Shaping an antibody Fv against a mycobacterial FCD domain protein

The target is an FCD domain protein from Mycobacterium: MLPLTRQDIHDIFWLQATIATELAATATDLITDAEIDELEHLNEELAAAVGSGDTEAIASAEFAFHRVFNQASGRIKLAFFLLHAARYMPALVYAADPDWGAAAVANHRQLISALRSRDKAAVLEHTTWQFTDGAERLIQKLERTGIWR

The starting binder is an antibody Fv: VH: EVQLQESGPSLVKPSQTLSLTCSVTGDIVYFVKISWIRKFPGNKLEYMGYIMLRDFKRYHPSLKSRISITRDTSKNQYYLQLNSVTTEDTATYYCARNQLEYWGQGTSVTVSS VL: DIVLTQSPATLSVTPGDSVSLSCRASQSTDVPLHWYQQKSHESPRLLIKYTSELASGIPSRFSGSGSGTDFTLSINSVETEDFGMYFCQQGDSTPRTFGGGTKLEIK

Structure prediction before any mutation:
Amino acid sequence: MLPLTRQDIHDIFWLQATIATELAATATDLITDAEIDELEHLNEELAAAVGSGDTEAIASAEFAFHRVFNQASGRIKLAFFLLHAARYMPALVYAADPDWGAAAVANHRQLISALRSRDKAAVLEHTTWQFTDGAERLIQKLERTGIWR
Amino acid sequence: EVQLQESGPSLVKPSQTLSLTCSVTGDIVYFVKISWIRKFPGNKLEYMGYIMLRDFKRYHPSLKSRISITRDTSKNQYYLQLNSVTTEDTATYYCARNQLEYWGQGTSVTVSS
Amino acid sequence: DIVLTQSPATLSVTPGDSVSLSCRASQSTDVPLHWYQQKSHESPRLLIKYTSELASGIPSRFSGSGSGTDFTLSINSVETEDFGMYFCQQGDSTPRTFGGGTKLEIK
């Protein structure tokens, strides 16, 4: 476990959400139908992995989904910094939580629908979900297990 | 703890503008989506709209022509403005945060001559 | 708009009974459905997220289930503090809508 404080988690989520909303706003204008189809495919893989409880497959599908989405913006340096900031988060803690997995699949479906309609406000709403709902889930999980400092 | 508090007039005349304020206190999550919801007499709830990061907004289509949701981040306050009210806008108005896990107490507004 | 029809409108029970509240959507949907409780003179409180996930701090006697157009909130062994209004809500990116509510009252 990385030595994370509550302030560190807050700061990391703030940084990720700030970058992610910039990428998402750009991606809404630029993402191709083929890339949206890829996101839909990756979310189907995520749903199957959630159904089987395969934590490594869950983490891999989730990572791939966000990589495709963030890269669709064409803003390579910001996508790199977002990836680096996300490295401080314990991805397998999320992947081991079946409630999170089901919620993530549902949120991604709404994100995909928003992208197909080019509804930027809805895209940003579902992009920031991880940094509001997901942050609360992570903080509660870490407090229960005593993993953080 | 996160707390939300609605404030504004309890009585507004028809055709006027209803203006309400949501004051948010508490911490740890700087990203805030504030939604406005109202409850009519008879217990019907209506989701009116939201404002979130970078001033992105979304309004209920039936209200779009007369609603405005704004914010002042330096005061951590969020504002609802509803123009051209009628008696059908009489309701209890709530603000709620993020995925609606935190709600204000609500403020009762009567639209009457 | 997705219309949510809740039934029954009123449910009268004795503490200790187990009950189920119905929410029916006008269209089949993969979008999340959420449940809220509102007691007299209080604000709504989130009970269930994403059809079946208990919200933080909600007792395990509450549960949710359903899919497609039919969703259920269940309360196992109703306690006196559970009386009040219950609303379902769909979280689609189109206009979000609430059901008309079910009043749970003491018999």

The site is mostly helical. The heavy chain covers target residues H10, W14, A17 and T21, along with the stretch from L124 to T132, while the light chain lies along target residues D99 to Q110. Both chains converge on the target's E125 and W129. Numbering runs sequentially along each chain shown.

Every structure and outcome here reflects a computed picture of the interface, and none comes from an experiment. Each candidate is built on the best design so far and compared with it.

What happens with heavy-chain Q99E and light-chain R96E?

Result: The candidate ranks far lower, and the binder can no longer be placed reliably. Heavy-chain Q99 originally rests on target W129 and hydrogen-bonds to target T132, while light-chain R96 forms a salt bridge with target E125. The new glutamates probably repel this acidic surface, though their effects cannot be separated.

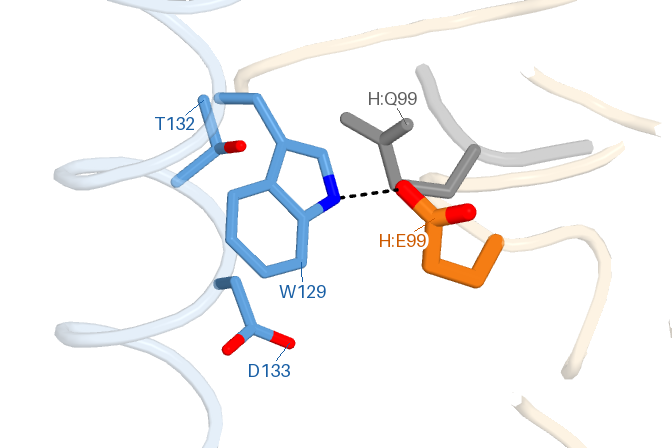
Heavy-chain Q99E beside target W129, T132 and D133, with the old side chain gray, the new one orange and the target's residues blue. The close-ups each come from a single predicted structure, whose polar contacts are dashed; the text counts only contacts that most of the models share.

How does light-chain E53S fare?

Result: It is predicted to be damaging. The glutamate sits near the like-charged target D99 but pairs with target R137. Serine only grazes target D99 and A102, and heavy-chain Q99 loses its hydrogen bond. The salt bridge seems to be worth the nearby repulsion.

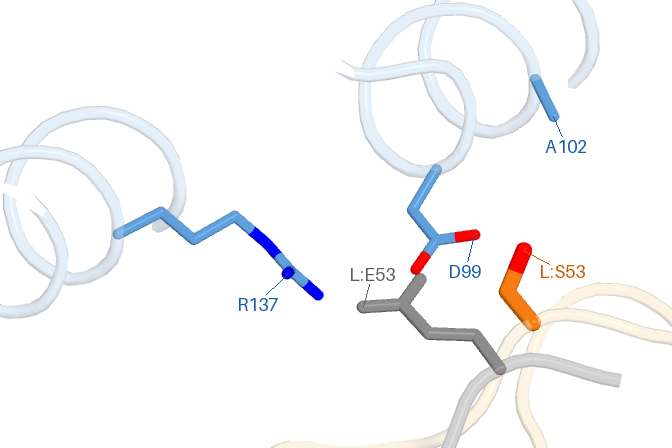
Light-chain E53S with target D99, A102 and R137.

What about heavy-chain V32N/F56Y?

Result: This pair ranks higher and is carried forward. The ring at position 56 stays against target L124 and trades target K120 for A121, while position 32 makes no lasting contact in either form. Heavy-chain I28 gains target I139, and light-chain K49 loses its salt bridge to target D133. Neither replacement can take the credit alone.

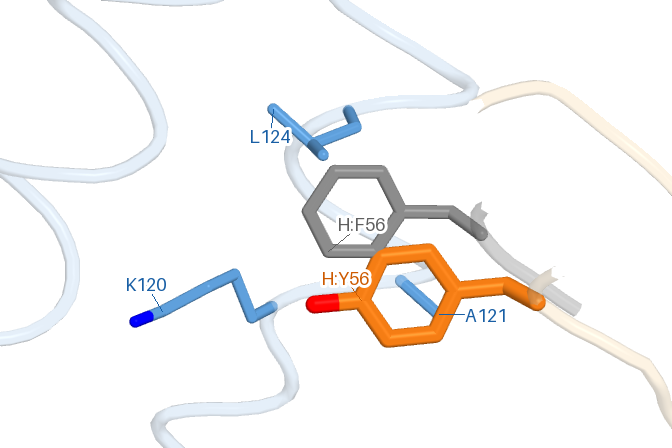
Heavy-chain F56Y with target K120, A121 and L124.

What does heavy-chain F31I do?

Result: It is predicted to be advantageous and is kept. Phenylalanine lies against target W14, A17, T18 and T128, whereas isoleucine meets F13, W14 and A17. Heavy-chain Y30 leaves target W14, but heavy-chain I28 gains target R6 and W148, and heavy-chain V29 gains target I9. The smaller, branched side chain may let the whole CDR-H1 loop settle more closely.

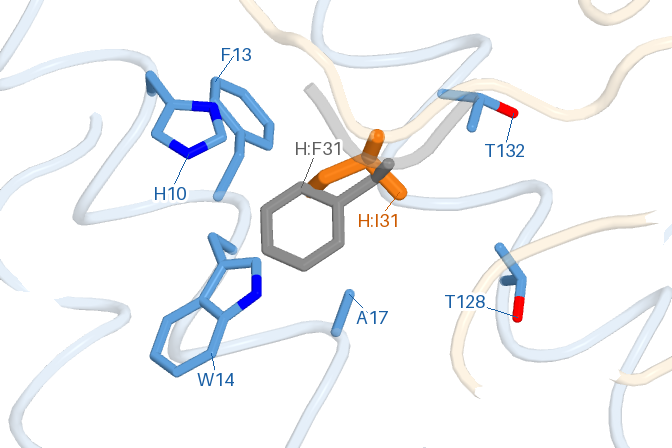
Heavy-chain F31I near target F13, W14 and A17, with the old binder laid onto the new pose.

How does light-chain S56H/G91Q compare?

Result: The pair is predicted to be tolerated, with no clear gain, and is not kept. Histidine makes fuller contact with target Q140 than serine does. Position 91 still hydrogen-bonds to target Q110 through backbone atoms, which may explain why its side chain matters little.

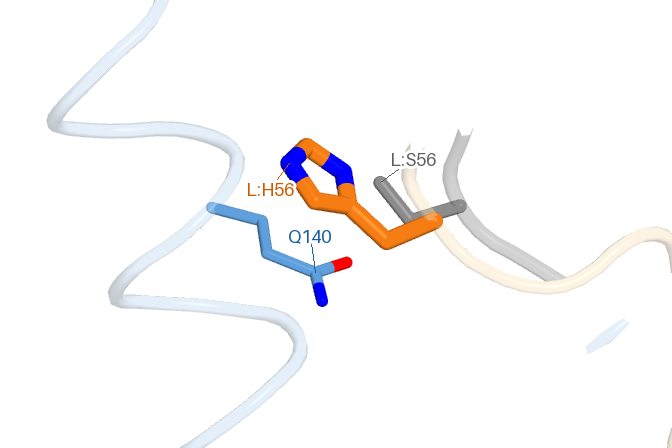
Light-chain S56H with target Q140.

What comes of light-chain P32V/S52K?

Result: The candidate ranks higher and becomes the best design so far. Valine only brushes target A106 and Q110, where proline sits firmly on A106, and position 52 has no steady contact before or after. Light-chain D92, however, gains a backbone hydrogen bond to target Q110. Removing the rigid proline may let nearby loops adjust, but neither replacement is tested alone.

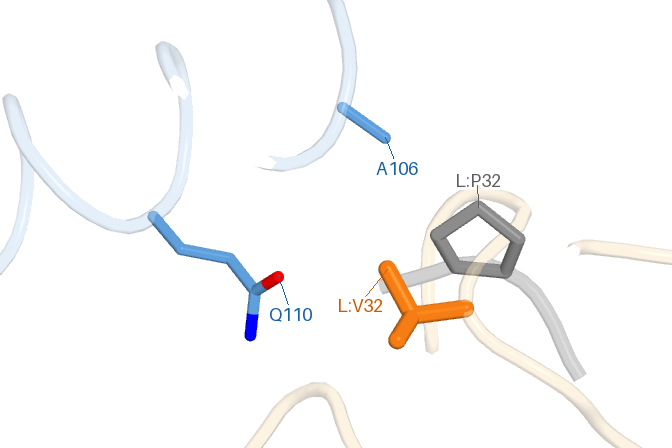
Light-chain P32V with target A106 and Q110.

Where does heavy-chain L53V land?

Result: It ranks lower. Leucine spans target A17 and T21, while the shorter valine reaches only T21. Heavy-chain Y30 also loses its backbone hydrogen bond to target H10, although light-chain K49 regains target D133. Leucine's extra reach appears useful here.

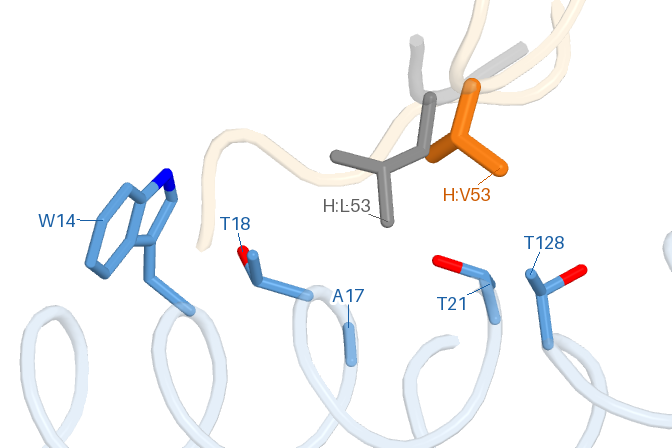
Heavy-chain L53V with target residues including A17 and T21.

What is the effect of light-chain S56N?

Result: The ranking hardly moves, and serine stays. Asparagine turns a glancing contact with target Q140 into a closer one, which apparently adds little.

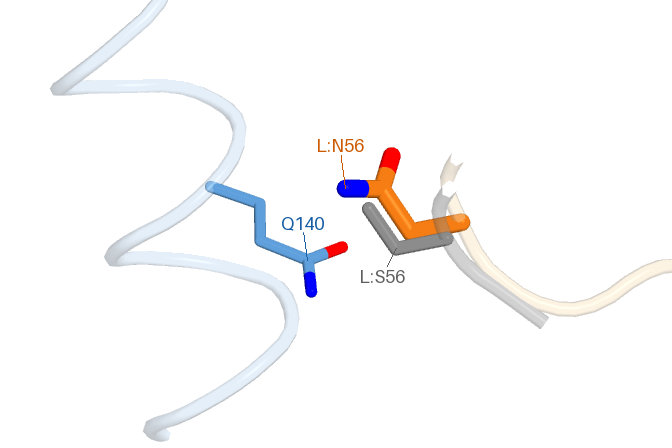
Light-chain S56N with target Q140.

How does heavy-chain R54F fare?

Result: It is predicted to be tolerated, ranking about level, and is not adopted. Arginine lies against target E22 and forms a salt bridge with it, whereas phenylalanine rests on target T18 and T21. Light-chain D92 loses its bond to target Q110. The ring's packing may make up for the lost polar contacts.

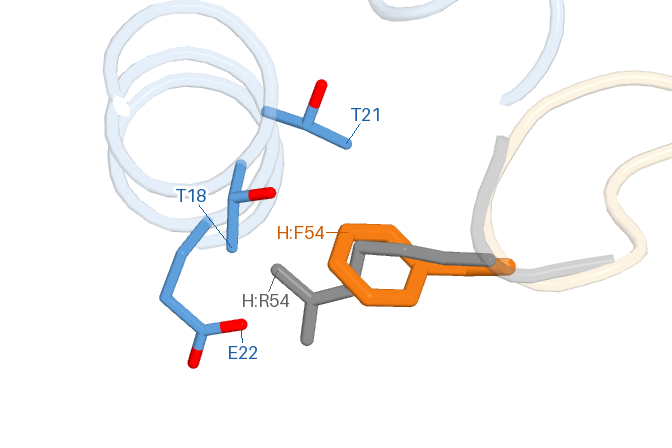
Heavy-chain R54F with target T18, T21 and E22.

And heavy-chain R54F/E101K?

Result: This combination ranks far lower. Phenylalanine contacts target T21 and E22, and lysine skims target E136 and Q140. Heavy-chain I28 loses target I139 and W148, and heavy-chain V29 loses target I9. Since R54F alone is tolerated, the inference points to E101K or the pairing, even though lysine removes a negative charge from beside target E136.

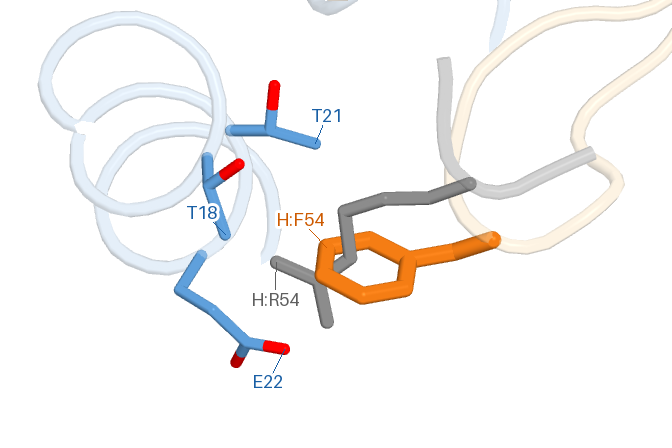
Heavy-chain R54F in this candidate, with target T18, T21 and E22.

What happens with light-chain V31I/R96K?

Result: The candidate ranks about the same and is set aside. Isoleucine settles on target A102 and A106, where valine only grazes A106, but light-chain Y50 loses its own contact there. Lysine keeps the salt bridge to target E125, suggesting that either positive residue can serve.

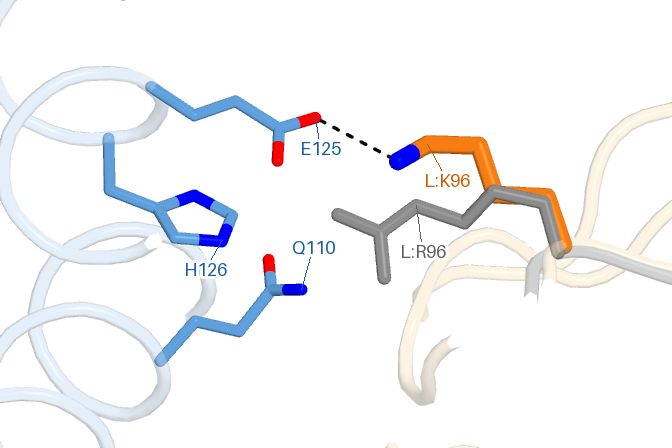
Light-chain R96K with target Q110, E125 and H126.

What does heavy-chain K33P/M52V do?

Result: The pair is predicted to be damaging. Lysine forms a salt bridge with target E125, and methionine covers target L124, E125 and T128. Neither proline nor valine holds on to the target, and heavy-chain V29 and Y30 lose contacts too. New interactions, including a salt bridge from heavy-chain R97 to target E136, apparently do not compensate.

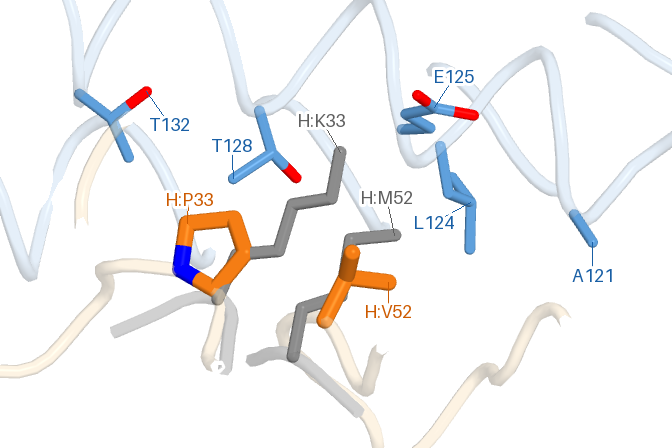
Heavy-chain K33P/M52V with target residues including L124, E125 and T128.

How does heavy-chain R54T compare?

Result: It ranks far lower. Threonine gives up the salt bridge to target E22 and scarcely reaches target T21. The binder shifts, and heavy-chain I28 comes away from target R6, I139 and W148. Given that phenylalanine is tolerated, position 54 seems to need size more than charge.

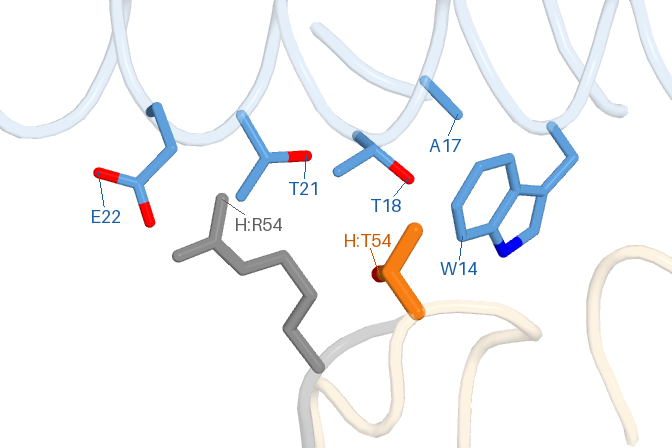
Heavy-chain R54T with target residues including T18, T21 and E22.

What about light-chain V31I/D92N?

Result: The ranking is essentially unchanged, and neither replacement is kept. Isoleucine again meets target A102 and A106 as light-chain Y50 leaves the latter. Asparagine preserves the backbone hydrogen bond to target Q110, and heavy-chain Y30 adds a hydrogen bond to target Q7, without evident benefit.

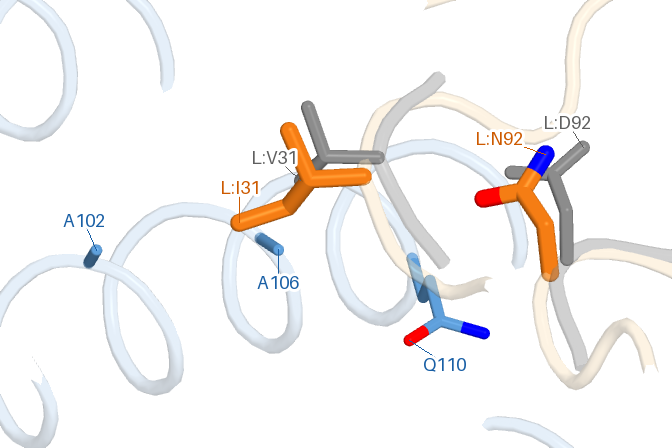
Light-chain V31I/D92N with target A102, A106 and Q110.

Where does heavy-chain Y30F/E101P land?

Result: It ranks lower than the best design so far. Tyrosine sits against target H10 with a backbone hydrogen bond, but phenylalanine moves to target W14, A17, T128 and T132, and heavy-chain I28 loses its packing. Proline removes the like charge near target E136 and makes no steady contact. Either replacement could be behind the rearrangement.

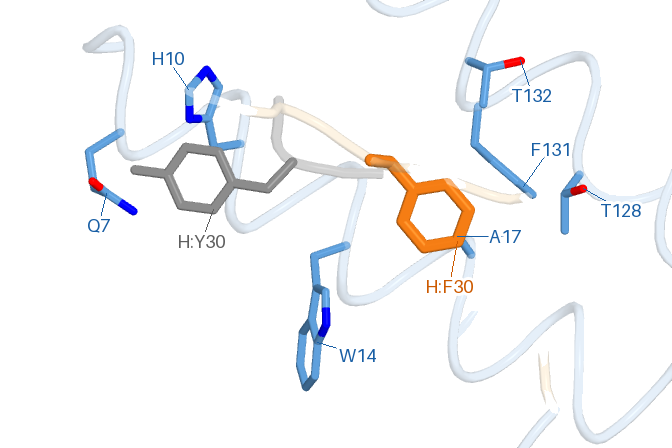
Heavy-chain Y30F with target residues including H10, W14, A17, T128 and T132.

What comes of heavy-chain R54T with light-chain S56L?

Result: The combination is predicted to be severely damaging. Threonine rests on target T21 without arginine's salt bridge to target E22, and heavy-chain I28 and V29 again lose contacts. Leucine fits more closely than serine against target Q140. R54T is the likely cause, since it does similar harm alone.

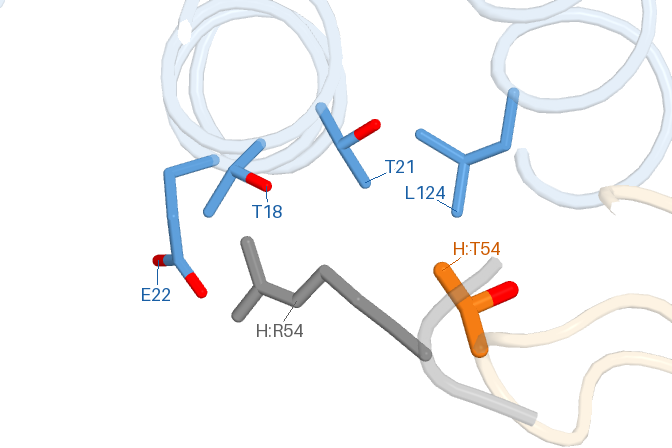
Heavy-chain R54T with target T18, T21, E22 and L124.

What does light-chain D92N do by itself?

Result: It ranks about level, so aspartate stays. This time the backbone hydrogen bond to target Q110 fades to a faint contact, suggesting that the bond is dispensable.

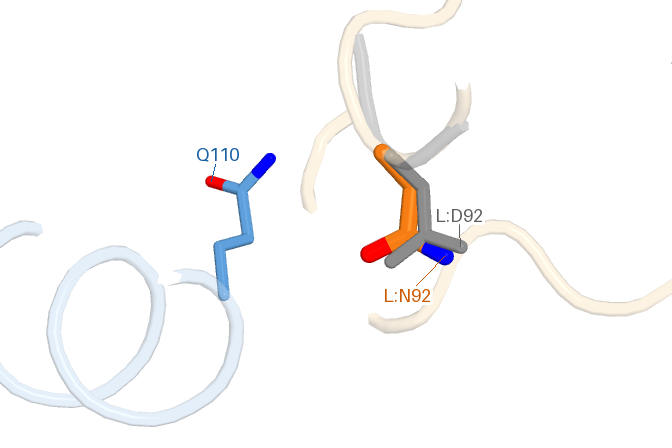
Light-chain D92N with target Q110.

The best design overall carries heavy-chain F31I/V32N/F56Y and light-chain P32V/S52K. It ranks far higher than the start, and its interface is predicted with confidence.

Its sequence is: VH: EVQLQESGPSLVKPSQTLSLTCSVTGDIVYINKISWIRKFPGNKLEYMGYIMLRDYKRYHPSLKSRISITRDTSKNQYYLQLNSVTTEDTATYYCARNQLEYWGQGTSVTVSS VL: DIVLTQSPATLSVTPGDSVSLSCRASQSTDVVLHWYQQKSHESPRLLIKYTKELASGIPSRFSGSGSGTDFTLSINSVETEDFGMYFCQQGDSTPRTFGGGTKLEIK

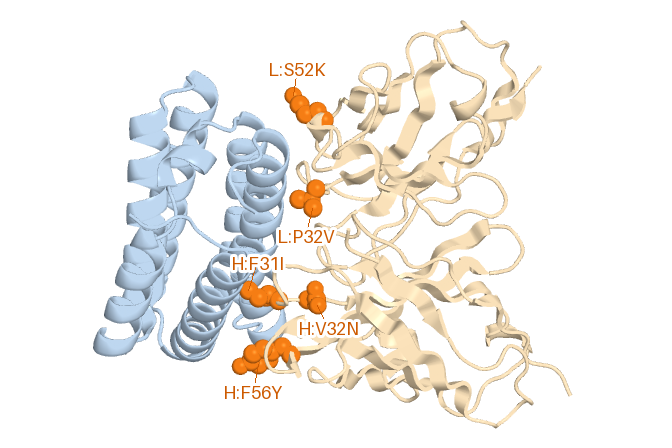
The whole final complex, with the target pale blue, the binder pale orange and the side chains that differ from the start as orange spheres.

For this target, the predictions favor a closely seated, largely hydrophobic CDR-H1. Heavy-chain I28 lies on target R6, I139 and W148, heavy-chain V29 on target I9, F13 and A135, and heavy-chain Y30 on target H10. At heavy-chain 31, isoleucine suits target F13, W14 and A17 better than phenylalanine does. In CDR-H2, the predictions favor leucine's reach at heavy-chain 53 and a large residue, arginine or phenylalanine, at 54, with heavy-chain M52 and Y56 covering target L124.

The favored polar arrangement surrounds target E125 with heavy-chain K33, a hydrogen bond from heavy-chain Y50, and arginine or lysine at light-chain 96. Heavy-chain Q99 and light-chain Y50 hold target W129, and the acidic light-chain E53 pairs with target R137. Light-chain positions 31, 56, 91 and 92 accept some variation without predicted gain.

The predictions argue against shortening heavy-chain 53 or 54, removing the light-chain E53 salt bridge, or adding acids near target E125 and D133. They also advise caution with apparent charge clashes: both candidates that replace heavy-chain E101 rank lower, although each carries another replacement. Many lower-ranking candidates lose CDR-H1 contacts, so a replacement anywhere is worth checking for its effect on that loop.